The target is the H/ACA RNA-protein complex protein Gar1, from Acidianus.

Target sequence: MTKINTFYLGTFYKQVLEDKWLIKASRDVDYTRHDPIGRIVLDSKGNRVGKVIDVIGNVQNPYALVIPITPSPPKGELYVEFPQRSKKVRRDRR

Starting antibody Fv, numbered sequentially along each chain: VH: QVQLVESGPEMRKPGESLKISCKTSGYTFTNYLIAWVRQLPGKGLQWMGIINPKDGTARYHPSVQGHVTMSTDSSLTTAYLQWSSLKASDTGIYYCARGPDVKYYVAPYRSWGQGTLVTVSS VL: DIQLTQSPDSLAVSLGERATINCKSSQSLFDERMDSSNLAWYQHKSGQPPKLLFFWVDLRLSGVSDRFSGSGSGTDFTLTIDNLQAEDVALYYCQHDTRYTSNFGQGTKLEIK

Co-folded model of the target and the binder:
Amino acid sequence: MTKINTFYLGTFYKQVLEDKWLIKASRDVDYTRHDPIGRIVLDSKGNRVGKVIDVIGNVQNPYALVIPITPSPPKGELYVEFPQRSKKVRRDRR
Amino acid sequence: QVQLVESGPEMRKPGESLKISCKTSGYTFTNYLIAWVRQLPGKGLQWMGIINPKDGTARYHPSVQGHVTMSTDSSLTTAYLQWSSLKASDTGIYYCARGPDVKYYVAPYRSWGQGTLVTVSS
Amino acid sequence: DIQLTQSPDSLAVSLGERATINCKSSQSLFDERMDSSNLAWYQHKSGQPPKLLFFWVDLRLSGVSDRFSGSGSGTDFTLTIDNLQAEDVALYYCQHDTRYTSNFGQGTKLEIK
Repeated sequence: MTKINTFYLGTFYKQVLEDKWLIKASRDVDYTRHDPIGRIVLDSKGNRVGKVIDVIGNVQNPYALVIPITPSPPKGELYVEFPQRSKKVRRDRR
Repeated sequence: QVQLVESGPEMRKPGESLKISCKTSGYTFTNYLIAWVRQLPGKGLQWMGIINPKDGTARYHPSVQGHVTMSTDSSLTTAYLQWSSLKASDTGIYYCARGPDVKYYVAPYRSWGQGTLVTVSS
Repeated sequence: DIQLTQSPDSLAVSLGERATINCKSSQSLFDERMDSSNLAWYQHKSGQPPKLLFFWVDLRLSGVSDRFSGSGSGTDFTLTIDNLQAEDVALYYCQHDTRYTSNFGQGTKLEIK
């Protein structure tokens, strides 16, 4: 079984641009340590619900902008996954 | 709910002009690009181009560059595709689709019009 | 101009079996910022507009059966349909999309054997 690291992202705050979600952390996060941009968003049950496309705000009040794959924002805490990768799997022009 | 409603079927002769429409609703019109995609008889889907409704900037596939014109009317939340001189080879189904957002350019075409049949024959 | 070539042009697969559709691009579609390739898959049934199945290779939309999976990287991509059902009979297209340009593959017709 492949290990997937998950980190807290936040909770649904509001819908923006009619089809994107703004996610706000309700507790301390450090997006600079685990950059959520490009990561898959998981709901509290581990289901994939979207992908982070931007981080806005400031270091103390960061927001994640998410493009969803589900029709409604999930309730509860959202997480991002970081798959483990070997050096040979790095995303360069292969 | 995002909707794109296209104008009805058209019949024309070669050399005639035509303008078809794509009325949008359920979102802020200027936040998203509009794409046009056609299916000619016996062919697959062909991307024709994309237009930014905020500034009218358009990009066309080379196969239709100079043959069609894309435009928008923000007050009517409507996109248009037009020909000044139709050819028989223009016969096909023409779809509009809501393209990527103008800020992040995240590109899935989630919402489509129902298609407009254009028939060009003598 | 980025060209997409699908294979096969058509295939027939027995109910309950696996269908595999390939898409090859003339240039890499990889987007470093998103850590994925700008490659989408569509299902197109007669009399309906195209339906988006996946974007960024493997990000499946809700409402799309988990029998469908997308994979690949760089220039080679695959759509796989497990446990084929009658409602899966359709044309399937890959698409690359950027801010300024797009193309579709030529399409793959999927039928029940």

Every structure and binding outcome here is a computed prediction, with no measured affinity behind it.

## Heavy position 32

Would heavy Tyr32 to Lys, in CDR-H1, be a gain or a loss for predicted binding? A loss. In the parent, the best design so far, Tyr32 hydrogen-bonds to the target's Asp19, Lys20 and Leu17 backbone. The variant has no reliably modelled pose, so its contacts cannot explain the result. Tyrosine stays.

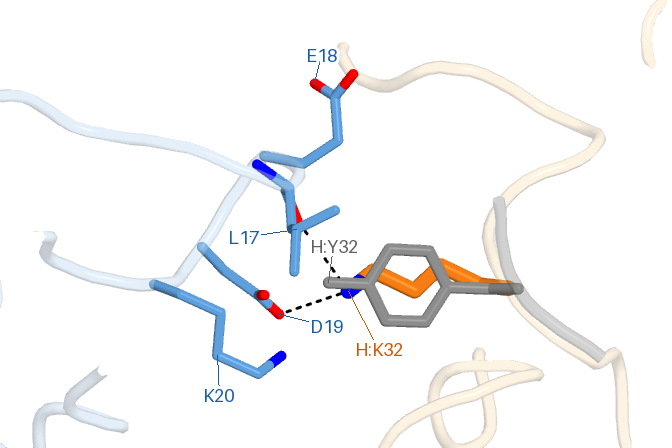
Heavy Tyr32 (old side chain, gray) to Lys (new, orange), with target residues Leu17, Glu18, Asp19 and Lys20 in blue. In every panel, a dashed line is a polar contact in that particular model; only those that persist from model to model count as bonds in the text.

## Light position 59

Is light Leu59 to Tyr, in CDR-L2, a predicted upgrade? No, a downgrade. Leucine rests against the target's Lys51 and Ile69, while the variant's placement is uncertain. Perhaps this spot is particular about shape and accommodates a ring poorly. Leucine remains.

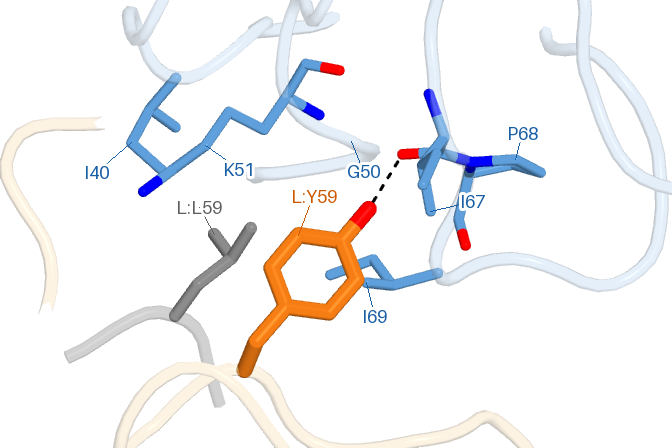
Light Leu59 to Tyr, with target residues including Ile40, Lys51 and Ile69.

## Light position 35

With light Asp35 to Pro, in CDR-L1, is the binder expected to hold the target as well as before? No, far less well, and the substitution is dropped. Aspartate lies against the target's Arg39 and forms salt bridges with it and Arg85. The variant yields no dependable pose, but proline restricts the backbone and lacks an amide hydrogen, so it may distort the loop.

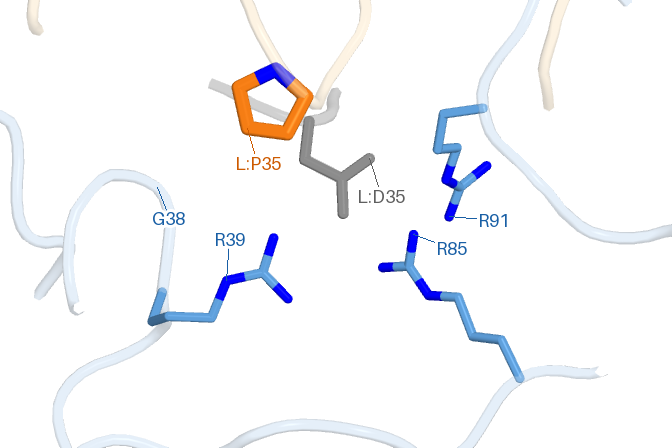
Light Asp35 to Pro, overlaid on the parent's pose, with target Gly38, Arg39, Arg85 and Arg91.

## Light position 61

Is light Leu61 to Phe, in CDR-L2, predicted to bind more tightly than the parent? No, more weakly. Leucine only grazes the target's Ile69, and the variant cannot be placed with confidence, leaving the cause unclear. The parent stands.

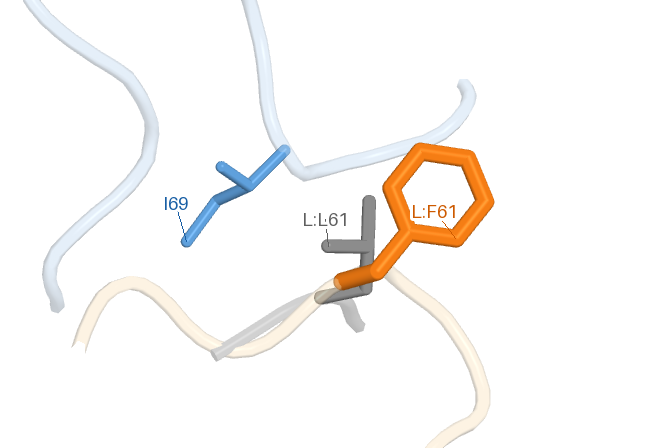
Light Leu61 to Phe, with target Ile69.

## Light position 35 again

Would light Asp35 to Leu help or hurt predicted binding? It helps, and this variant becomes the parent. The salt bridges to the target's Arg39 and Arg85 give way to packing against Gly38 and Arg39. Exposed salt bridges often contribute little because water competes for the charges, and covering this strand with a nonpolar side chain may be worth more. Proline's trouble, then, probably lies in its geometry rather than the missing charge.

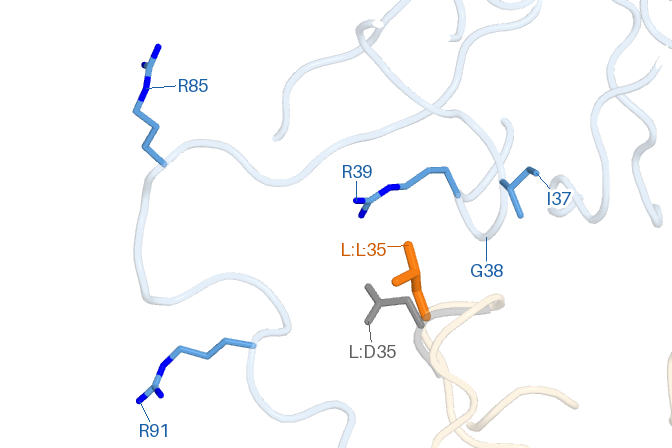
Light Asp35 to Leu, with target residues including Gly38, Arg39 and Arg85.

## Heavy position 32 again

With light Leu35 in place, is heavy Tyr32 to Lys an upgrade in the predictions? No, more of a sidegrade, and it is not kept. Lysine preserves the hydrogen bond to the target's Leu17 backbone, leans on Glu18 and makes a salt bridge with Asp19. But it brings positive charge near Lys20, where tyrosine had a hydrogen bond, so attraction and repulsion may cancel. Elsewhere, light Leu59 picks up contact with target Ile40.

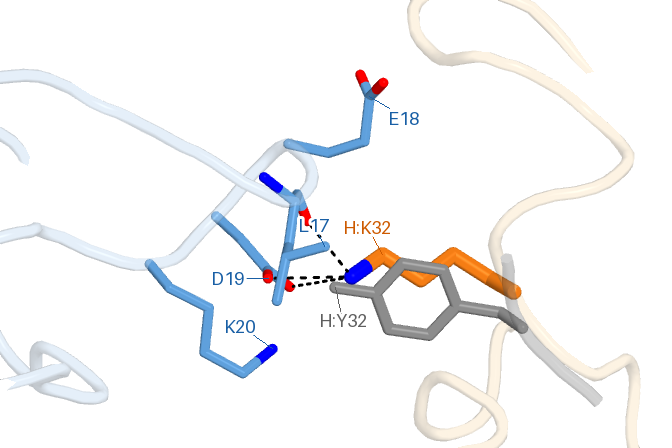
Heavy Tyr32 to Lys, with target Leu17, Glu18, Asp19 and Lys20.

## Light position 59 again

Does the light Leu59 to Ile variant hold on as well as the parent in the model? No, less well, so leucine stays. Either side chain meets the target's Ile69, but light Ser62 loses a hydrogen bond to the Ile69 backbone and its contact with Thr70. Isoleucine branches closer to the backbone and may shift the loop. As with tyrosine, shape seems to matter.

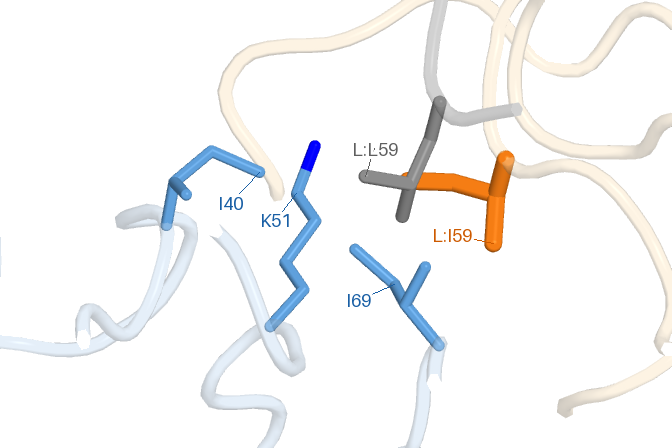
Light Leu59 to Ile, with target Ile40, Lys51 and Ile69.

## Heavy position 108

Should we expect heavy Pro108 to Glu, in CDR-H3, to bind more tightly? Yes, tighter binding is predicted, and it is carried forward. Proline has no lasting contact with the target, whereas glutamate packs against Ile67. It also approaches the target's Asp19, a like charge. The added packing, or a freer backbone, presumably outweighs that repulsion.

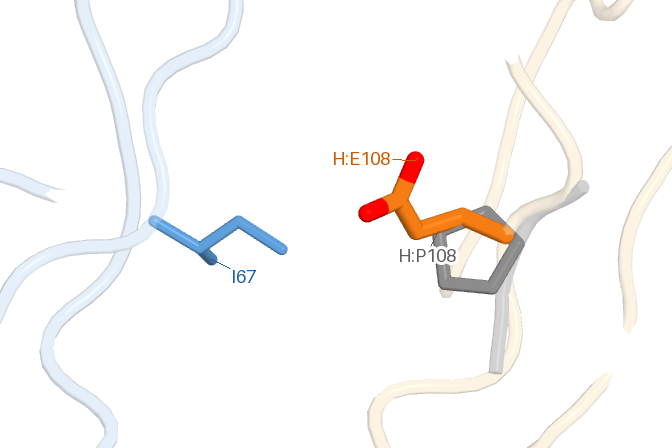
Heavy Pro108 to Glu, with target Ile67.

## Heavy position 101

Would heavy Asp101 to Ser, in CDR-H3, be a computed gain or loss for binding? A loss, so aspartate remains. Its salt bridge with the target's Lys20 disappears, and the short, neutral serine finds no steady partner. Heavy Val106 also comes away from target Ile53. Unlike the aspartate at light 35, this one appears to earn its place.

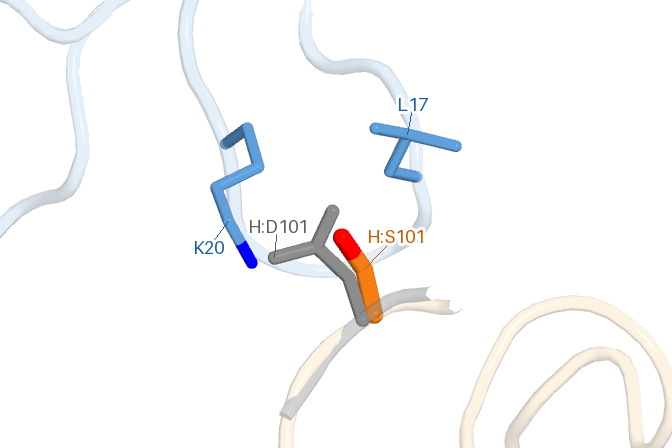
Heavy Asp101 to Ser, with target Leu17 and Lys20.

## Heavy position 26

Is heavy Gly26 to Thr, in CDR-H1, modelled as an upgrade? No, it comes out about level and is set aside. Glycine just brushes the target's Glu18, and threonine makes no persistent contact. At the rim of the interface, little seems to be at stake.

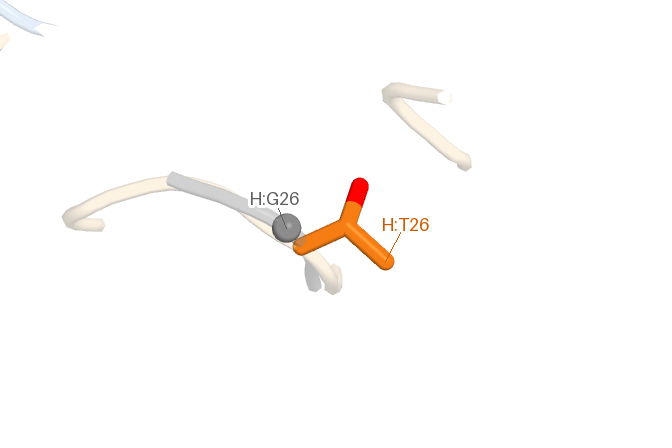
Heavy Gly26 to Thr, with no target residue near enough to draw.

## Heavy position 31

After heavy Asn31 to His, in CDR-H1, is the predicted grip as good as before? Yes, about as good, and the parent is unchanged. Histidine takes over asparagine's hydrogen bond to the target's Glu18 and adds packing against Leu17. The extra contact brings no evident benefit.

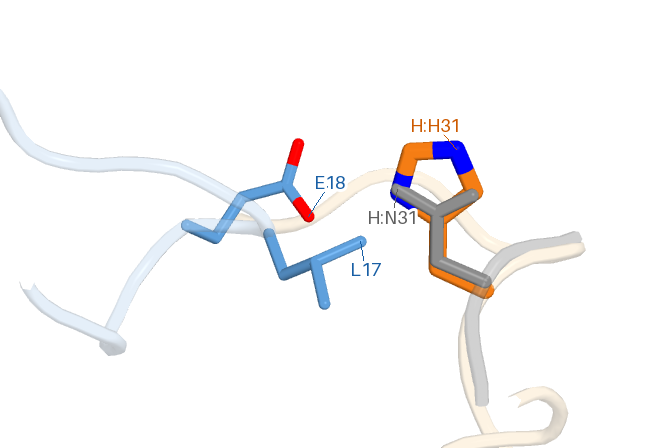
Heavy Asn31 to His, with target Leu17 and Glu18.

## Light position 33

Is light Arg33 to Val, in CDR-L1, computed to bind more tightly than the parent? No, binding is predicted to weaken, and arginine stays. It lies along the target's Ile37, hydrogen-bonds to the Ile53 backbone and forms a salt bridge with Asp54. Valine merely skims Ile37 and Gly38, and heavy Val106 loses touch with Ile53. Both reach and positive charge probably count here.

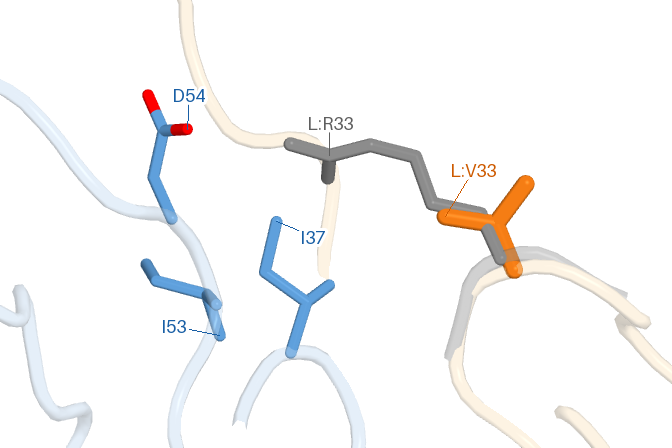
Light Arg33 to Val, with target Ile37, Ile53 and Asp54.

## Heavy position 28

Would heavy Thr28 to Ser, in CDR-H1, be a gain or a loss for expected binding? Neither one, and threonine is retained. Its hydrogen bond to the target's Glu18 becomes simple packing with serine, suggesting that this bond contributes little.

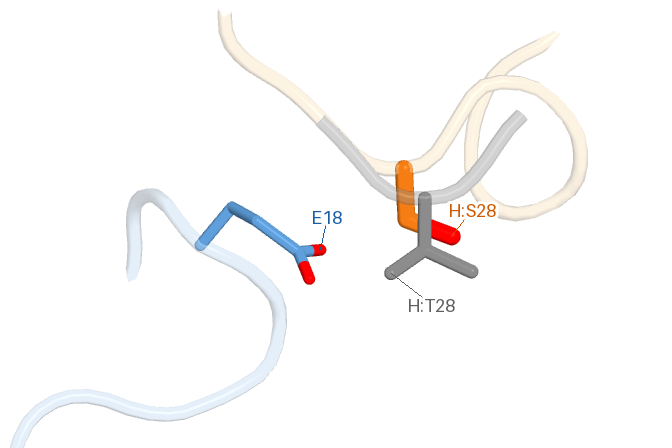
Heavy Thr28 to Ser, with target Glu18.

## Heavy position 32 revisited

With light Leu35 and heavy Glu108 both present, is heavy Tyr32 to Lys a predicted upgrade? Yes, and it becomes the parent. Tyrosine's hydrogen bonds to the target's Leu17, Asp19 and Lys20 are exchanged for packing on Glu18 and a salt bridge with Asp19, with Lys20's like charge still close. The gain comes even though heavy Val106 loses contact with target Ile53 and Ile67.

Only Glu108 distinguishes this background from the one where lysine made no difference. It puts negative charge near Asp19, which Lys32 may offset, though the contacts do not prove this.

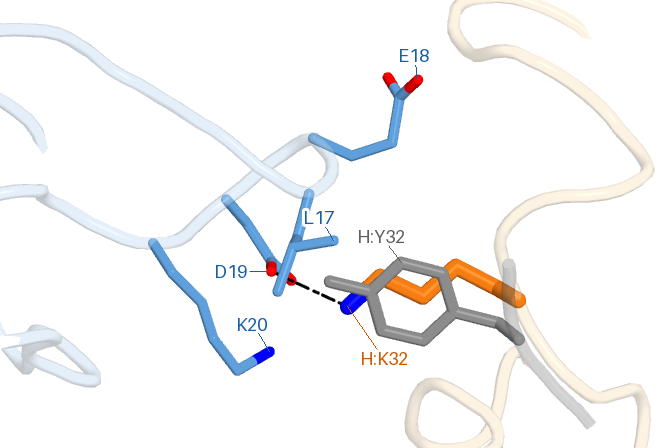
Heavy Tyr32 to Lys, with target residues Leu17 through Lys20.

## Light position 60

Does the light Arg60 to Phe variant, in CDR-L2, keep the parent's modelled hold on the target? No, it is predicted to hold far less well, and arginine stays. Old and new residues alike make only glancing contact with the target's Ile69, so the contacts do not explain the drop. Arginine may help support the loop itself.

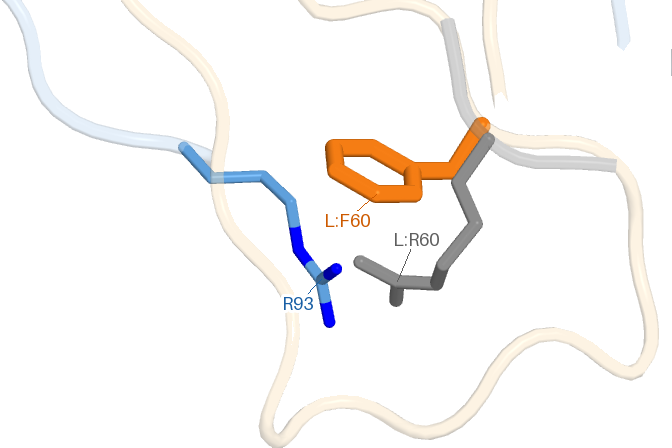
Light Arg60 to Phe, with target Arg93.

## What Gar1 asks of a binder

The best design combines light Asp35 to Leu, heavy Pro108 to Glu and heavy Tyr32 to Lys. It has a confidently modelled interface and is predicted to bind far better than the start.

Final sequence: VH: QVQLVESGPEMRKPGESLKISCKTSGYTFTNKLIAWVRQLPGKGLQWMGIINPKDGTARYHPSVQGHVTMSTDSSLTTAYLQWSSLKASDTGIYYCARGPDVKYYVAEYRSWGQGTLVTVSS VL: DIQLTQSPDSLAVSLGERATINCKSSQSLFDERMLSSNLAWYQHKSGQPPKLLFFWVDLRLSGVSDRFSGSGSGTDFTLTIDNLQAEDVALYYCQHDTRYTSNFGQGTKLEIK

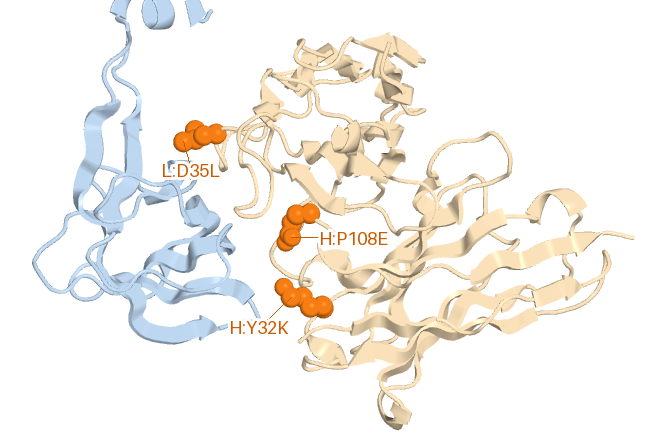
The final complex, with the target pale blue, the binder pale orange and the substituted side chains as orange spheres.

The predictions favor nonpolar and aromatic side chains over the target's Lys51, Ile53, Ile67 and Ile69, supplied by light Met34, Phe55, Trp56, Leu59 and Leu61 and heavy Tyr104. They also favor leucine at light 35, against Gly38 and Arg39, and glutamate at heavy 108, against Ile67. Light Ser62 adds backbone hydrogen bonding to Ile69.

Around this patch, the models favor matched charges: light Arg33 for target Asp54, heavy Asp101 for Lys20, and heavy Arg98 and Lys32 for Asp19. Lys32 pays off only in the background containing both Leu35 and Glu108. Heavy 26, 28 and 31, near target Glu18, tolerate the substitutions tried without improving.

The predictions argue against proline at light 35, short neutral residues at light 33 or heavy 101, isoleucine at light 59, and the aromatic substitutions tried at light 59, 60 and 61, even where the original residue scarcely reaches the target.